# Mutating a nanobody against a Myb/SANT-like protein

Our target was the Myb/SANT-like domain-containing protein from Kingdonia uniflora.

Target sequence: MPVDKEYPRFFFDQFKVLWFIQQAQYEVDTYGIDGRGMLKLRSFGNIMEKGIQEFQQDVTYRNLRTRWVYLKDMYKTWETLKQLAGEGYDEVTNTFNLTEPRWAEILEVLPKAMRFKFNGLPNREQMTLLFAQI

Starting nanobody, numbered sequentially rather than by an antibody scheme: QVQLQESGGGLVQPGGSLRLSCAASGSFLDDYPVGWYRQAPGKQREQVATIDLDGNTNYADSVKGRFTISRDNAKNTVYLQMNSLKPEDTAVYYCNAVEIGDDSSEEESWGQGTQVTVSS

Modelled complex:
Amino acid sequence: MPVDKEYPRFFFDQFKVLWFIQQAQYEVDTYGIDGRGMLKLRSFGNIMEKGIQEFQQDVTYRNLRTRWVYLKDMYKTWETLKQLAGEGYDEVTNTFNLTEPRWAEILEVLPKAMRFKFNGLPNREQMTLLFAQI
Amino acid sequence: QVQLQESGGGLVQPGGSLRLSCAASGSFLDDYPVGWYRQAPGKQREQVATIDLDGNTNYADSVKGRFTISRDNAKNTVYLQMNSLKPEDTAVYYCNAVEIGDDSSEEESWGQGTQVTVSS
Repeated sequence: MPVDKEYPRFFFDQFKVLWFIQQAQYEVDTYGIDGRGMLKLRSFGNIMEKGIQEFQQDVTYRNLRTRWVYLKDMYKTWETLKQLAGEGYDEVTNTFNLTEPRWAEILEVLPKAMRFKFNGLPNREQMTLLFAQI
Repeated sequence: QVQLQESGGGLVQPGGSLRLSCAASGSFLDDYPVGWYRQAPGKQREQVATIDLDGNTNYADSVKGRFTISRDNAKNTVYLQMNSLKPEDTAVYYCNAVEIGDDSSEEESWGQGTQVTVSS
């Protein structure tokens, strides 16, 4: 079916984010990434086609490219926070056991880490498999 | 290339409410982290509220409990609901959208602003 304005606009939710991570993992395993850490253009195309078929929604390159960069940035922030937290990271709960003064120090140099103060990395296992090598 | 237009400002009495709108064209806001900022005369622009791609929100301490940021993807619009307004909320309010580049650089797009005046 052609992708056009007749399909409802695609937007992500928690289910579709996990779906995208899984499709991206397949594409990385099959075709690799480019030298800037981006999925290849053909891989975005493949995921777009699958998304249109799966969701009957107008999945665009910009939808997927923006989500990819956002997830990559989130993972890198989380990985940096884990390094700063050291033994403060609780692998069982996927949370950070840090004092308020330590959080203040970290947030001065890594403000994006704030999102992890009360919540771990969503889809931690899948995100790690996808982004640890990128 | 996203273009932003704020609206909904005006004159309101203390304790009143306003809802600001940030409407986008040229691209869809659901692909961007979005923020509301404000600038009072002679002061630096300050962050008021943000909403990320997953719907997580963050607020300045001065507005917590009074302001709510929300996103309506169908209307390609982000809102700032402002309740219990105070004279110190008087400012020009701006929205922005942030694009993260392939190299993790950030590129911001800003609207023109909408005036909010809280006066008895």

However plausible they seem, all the structures and binding effects here were predicted, not measured.

## D30->V and D31->K

The first design changed two aspartates in the binder's CDR1 loop. D30 formed a salt bridge with target R9, while D31 hydrogen-bonded to target N63 and rested against T66.

It ranked far lower than its parent, the starting nanobody. No reliable pose emerged, but removing acids and adding a lysine near target arginines probably replaced attraction with repulsion.

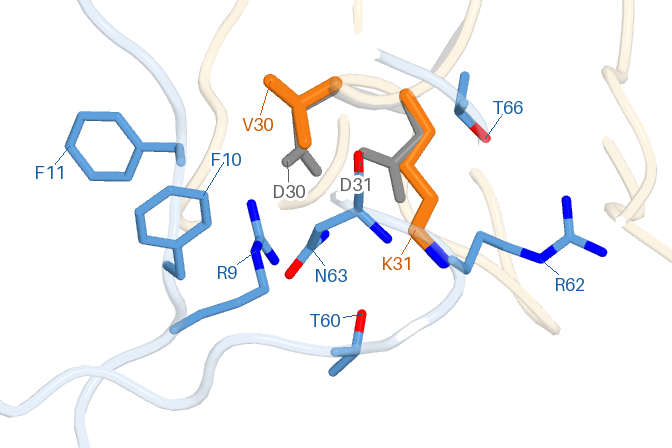
D30->V and D31->K overlaid on the parent's pose, with old side chains gray, new ones orange, and target residues, including R9, N63 and T66, blue. Throughout, dashed lines are the polar contacts of just the one model drawn; the description keeps to bonds found in a majority of the models.

## D52->N and D54->P

Over in CDR2, D52 and D54 both hydrogen-bonded to target Y70, and D54 also paired with target R67 and R115.

Predicted binding was greatly reduced, and the nanobody could not be placed with confidence. Lost negative charge may have been responsible, or proline may have distorted the loop.

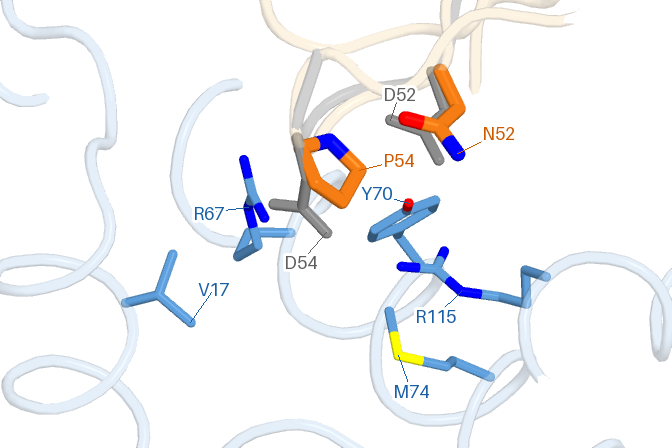
D52->N and D54->P overlaid on the parent's pose, near target R67, Y70 and R115.

## D30->K and L53->I

This design reversed the charge of binder D30, the partner of target R9, and reshaped binder L53, which lay against target R67 and Y70.

It came out far behind in the prediction. There was no dependable pose to inspect, though lysine facing arginine was a plausible cause.

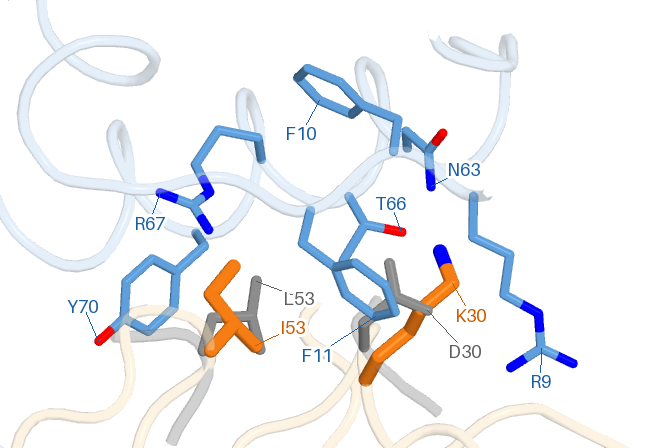
D30->K and L53->I, with target R9, R67 and Y70.

## D52->F and L53->Q

Both of these binder residues met target Y70: D52 through a hydrogen bond, L53 through packing that extended to target R67.

The pair was computed to be strongly unfavorable. F52 leaned on target R115, and Q53 kept leucine's neighbors. Despite new contacts elsewhere, binder D54 lost its bonds to target R67 and Y70, suggesting that the loop had been pushed out of position.

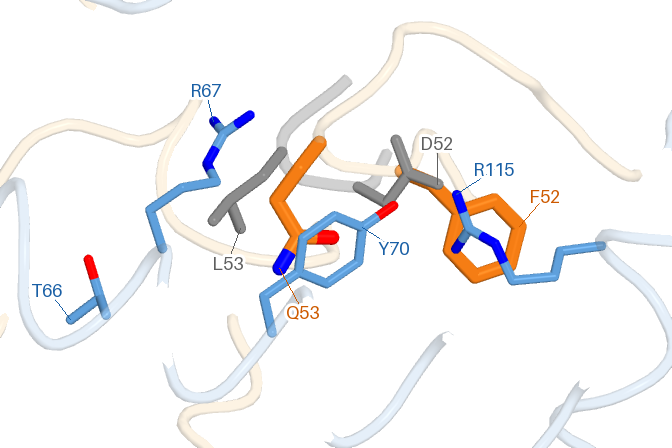
D52->F and L53->Q, with target R67, Y70 and R115.

## E99->L

In the binder's CDR3, E99 formed salt bridges with target R62 and R65. Leucine offered similar bulk without the charge.

The design ranked lower. L99 found no lasting partner on the target, so this position probably depended on its negative charge.

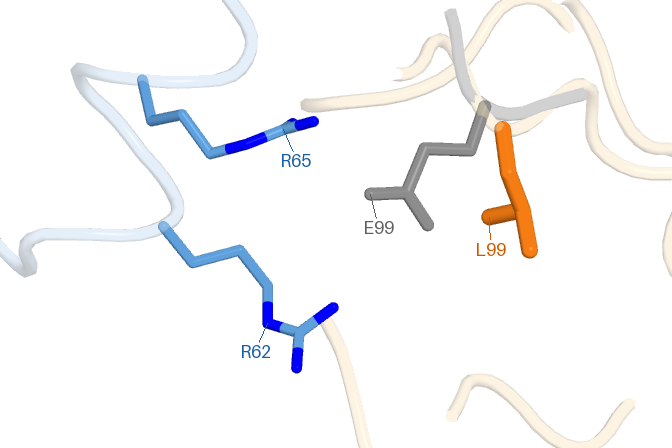
E99->L, with target R62 and R65.

## F28->D and D52->E

Binder F28 lay against target R9, and binder D52 held its hydrogen bond to target Y70.

With both mutated, predicted binding was reduced. Yet each gained a salt bridge, D28 to target R9 and E52 to target R115. The cost may have arisen elsewhere: binder D54 lost its bonds to target R67 and Y70, and binder I100 its backbone hydrogen bond to target R65.

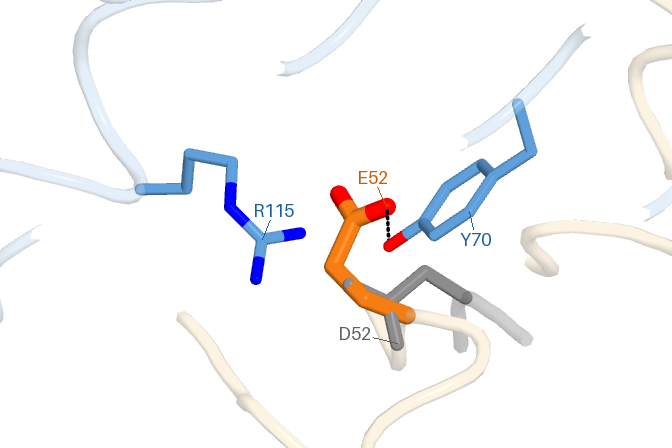
D52->E, with target Y70 and R115.

## D31->E and I100->L

Still in the starting nanobody, D31 touched target N63 and T66. Binder I100 made a backbone hydrogen bond to target R65 and sat against V69 and D73.

This design came out ahead in the prediction and became the parent. E31 kept the N63 bond and formed salt bridges with target R9 and R62, although binder N73 lost its backbone bond to R9. L100 reproduced isoleucine's contacts. Glutamate's longer reach may have helped, but neither mutation was tested alone.

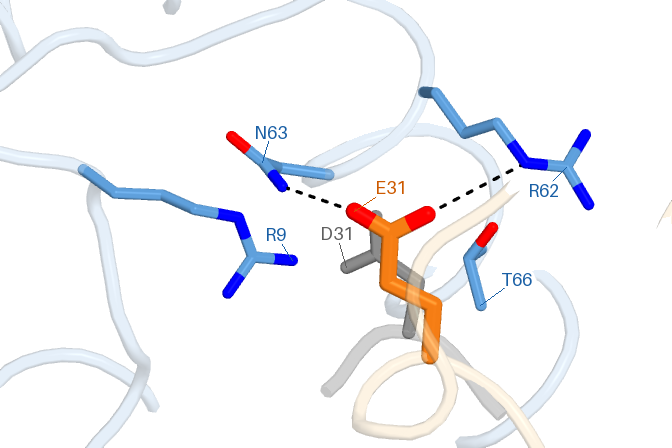
D31->E, with target R9, R62, N63 and T66.

## E31->T

Next, the binder's new glutamate, bonded to target R9, R62 and N63, gave way to a small, neutral threonine.

Predicted binding was improved, and T31 was carried forward. It hydrogen-bonded to target R62 and nestled against R62 and T66. Binder Y32 also gained packing against target R62, as did binder D54 against target Y70. A close fit apparently mattered more here than charge.

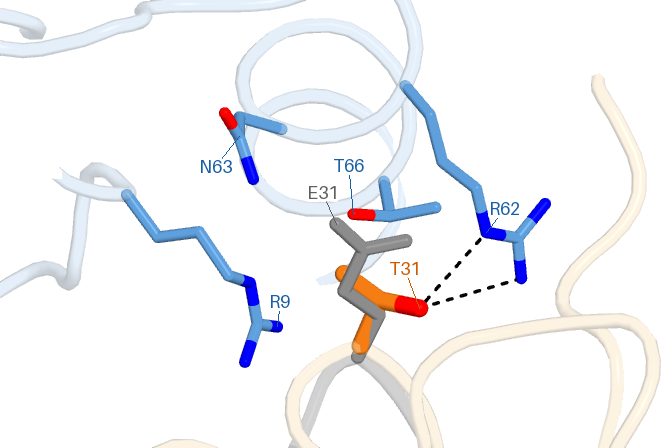
E31->T, with target R9, R62, N63 and T66.

## N56->V and G101->L

Binder N56 only grazed target R115, and binder G101 made glancing contact with target R65 and V69.

The design ranked higher, so both mutations joined the parent. V56 now rested against R115, while L101 merely brushed V69, and binder D102 lost a backbone hydrogen bond to target K72. Valine's packing or a less flexible CDR3 could have explained the gain.

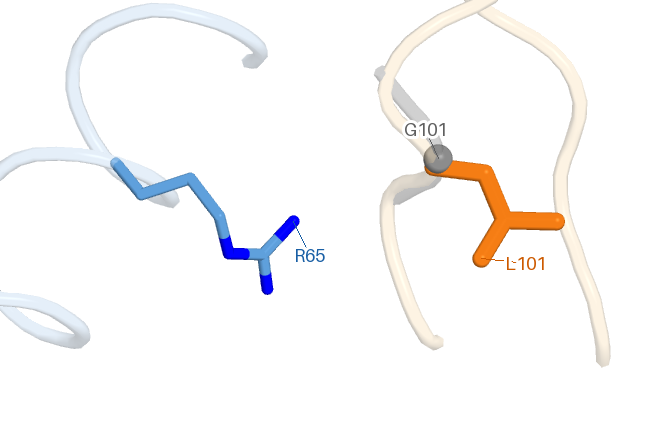
G101->L, with target R65.

## D52->V and D102->S

In this parent, D52 hydrogen-bonded to target Y70 and formed a salt bridge with R115. Binder D102 paired with target R65 and touched M38.

Replacing both was computed to be highly unfavorable, and no trustworthy pose remained. Neither new side chain could form a salt bridge, which likely mattered on so basic a surface.

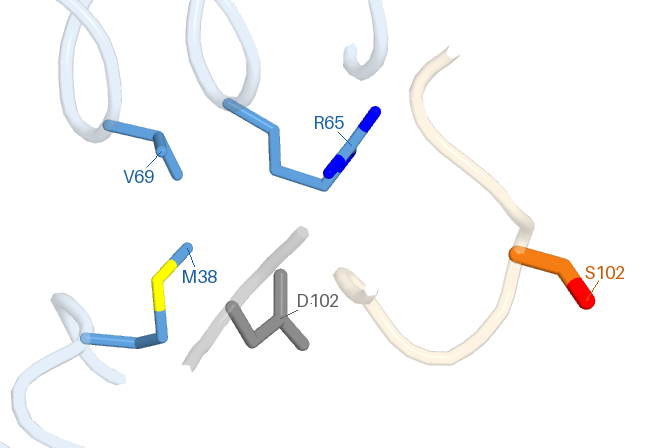
D102->S overlaid on the parent's pose, near target M38, R65 and V69.

## T31->E and L100->F

Binder T31 sat against target R62 and T66. Binder L100 touched target V69 and Y70 and made the backbone bond to R65.

This pair came out behind in the prediction. E31 formed a salt bridge with R62, but binder Y32 lost its packing there. F100 kept the side-chain contacts without the backbone bond. Glutamate had already ranked below threonine, so the aromatic ring's share of the loss was uncertain.

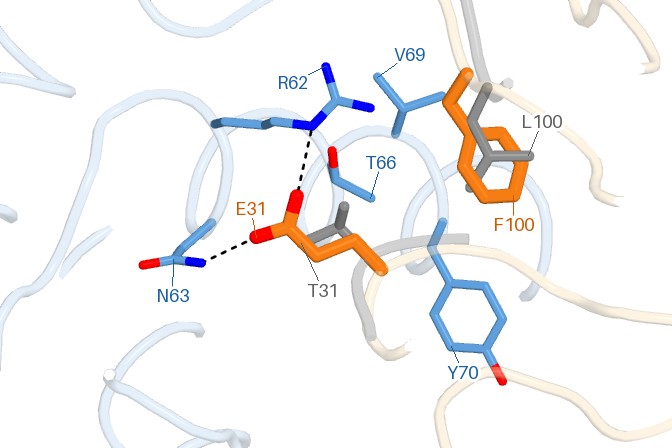
T31->E and L100->F, with target R62, N63, V69 and Y70.

## D52->I and L53->F

Back in CDR2, D52 engaged target Y70 and R115, while L53 lay across target R67 and Y70, with a backbone hydrogen bond to R67.

The design ranked far below the parent and yielded no convincing pose. Lost polar bonds and added bulk were both possible causes.

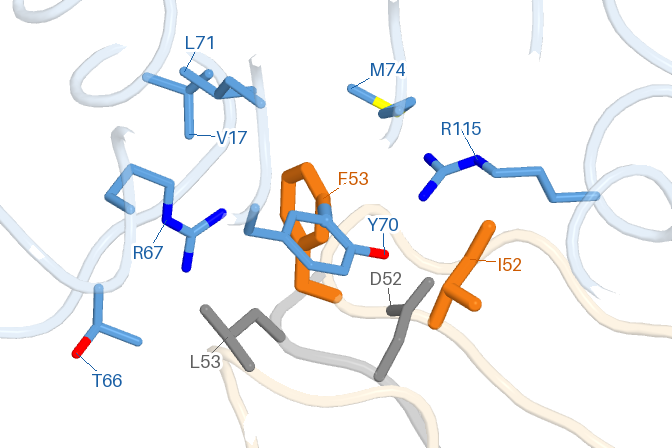
D52->I and L53->F, with target R67, Y70 and R115.

## T31->D and V56->E

Here the binder received two acids. T31 had contacted target R62 and T66, and V56 had rested on target R115.

Predicted binding was sharply reduced. D31 kept only the T66 contact, and E56 scarcely reached target R115 and N119. Neither formed a salt bridge, so the design seemed to have surrendered packing for charges that found no partner.

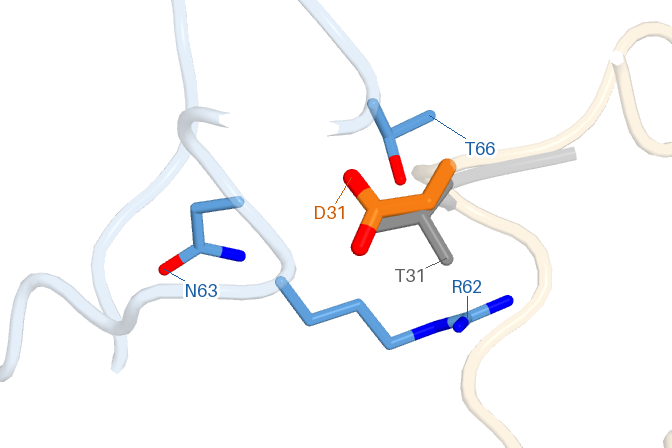
T31->D, with target R62, N63 and T66.

## Y32->E and D102->E

Binder Y32 both hydrogen-bonded to target R62 and lay against it. Binder D102 touched target M38 and paired with R65.

The prediction put this design far behind. E32 hardly met R62, and binder T31 lost its hold on that arginine too. Meanwhile, E102 switched its salt bridge to target R36. Disruption around either R62 or R65 could have accounted for the drop.

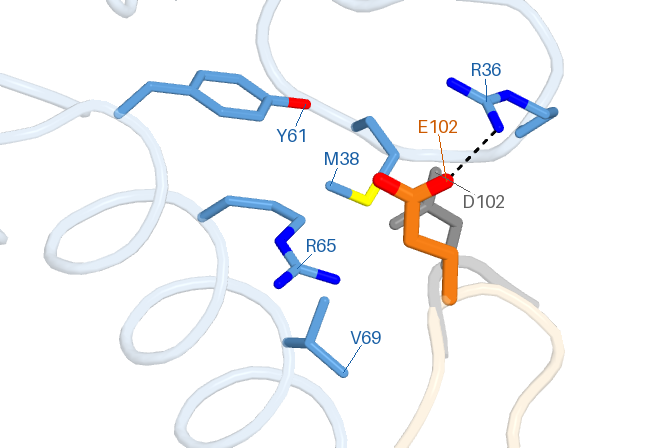
D102->E, with target R36, M38 and R65.

## L53->G and E106->R

Binder L53 covered target R67 and Y70. Binder E106 formed a salt bridge with target K112, though it also sat near the like charge of target D73.

Together, the mutations were computed to be very unfavorable. G53 made only backbone hydrogen bonds, and R106 had no stable contact. Binder T31 shifted from target R62 toward R67 and Y70, and binder D30 lost its bridge to target R9. Perhaps CDR1 had slid toward the space that leucine vacated.

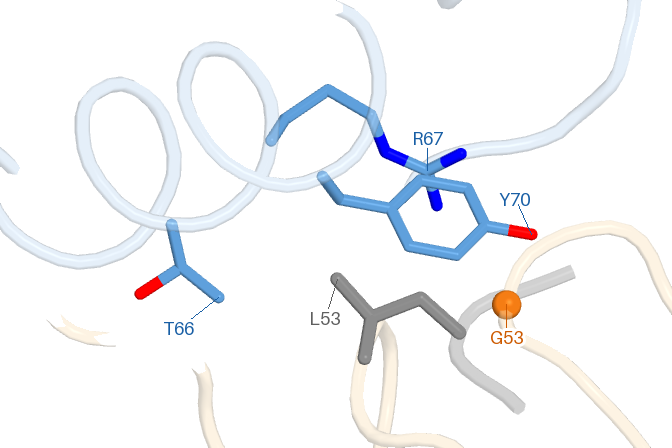
L53->G, with target T66, R67 and Y70.

## F28->V

This mutation replaced binder F28, whose contact was target R9, with a smaller hydrophobic residue.

The design ranked far lower. V28 still touched R9, and binder T31 lost its packing against target R62, changes that hardly explained so large an effect. Possibly an aromatic ring suited arginine's flat, charged end in a way valine could not.

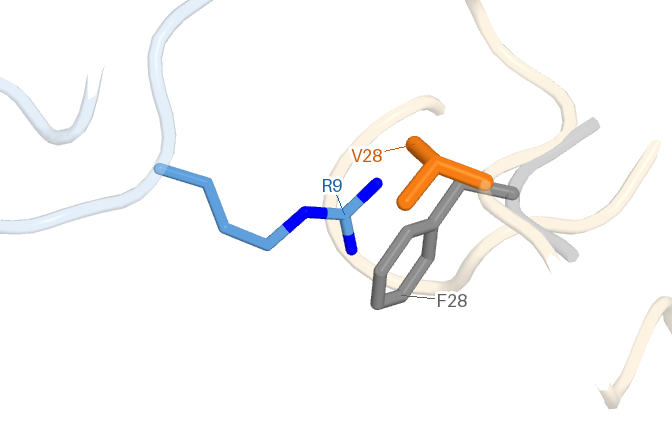
F28->V, with target R9.

## D31->T, N56->V, I100->L and G101->L

The best design carried these four mutations and ranked far higher than the starting nanobody, with a confidently predicted interface.

Its sequence: QVQLQESGGGLVQPGGSLRLSCAASGSFLDTYPVGWYRQAPGKQREQVATIDLDGVTNYADSVKGRFTISRDNAKNTVYLQMNSLKPEDTAVYYCNAVELLDDSSEEESWGQGTQVTVSS

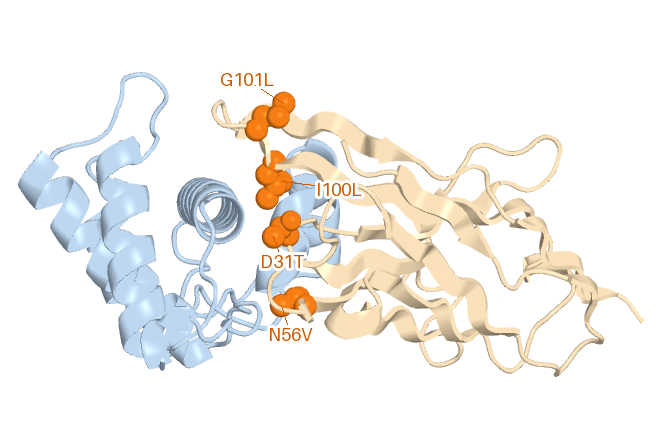
The whole final complex, with the target pale blue, the binder pale orange, and side chains that differ from the start as orange spheres.

So what did this target want? The predictions favored well-placed acids facing its basic residues: binder D30 at target R9, D52 at R115, D54 at R67 and R115, E99 at R62 and R65, D102 at R65, and E106 at K112. Of these, only E99 was mutated alone.

Around those charges, they favored close packing: an aromatic F28 against target R9, a small, polar T31 and a tyrosine at 32 against target R62, and leucine at 53 across target R67 and Y70. Medium-sized aliphatic side chains also appeared suitable, with V56 on target R115 and L100 on target V69 and Y70. Single mutations supported F28 and T31, while the other preferences rested on pairs.

The predictions argued against removing paired acids, adding positive charges, or shrinking F28. They also discouraged disturbing binder positions 52 to 54, where every design ranked lower, although each carried two mutations. And they did not favor adding acids simply because an arginine was near: on this surface, a new charge had to fit without costing the packing and hydrogen bonds around it.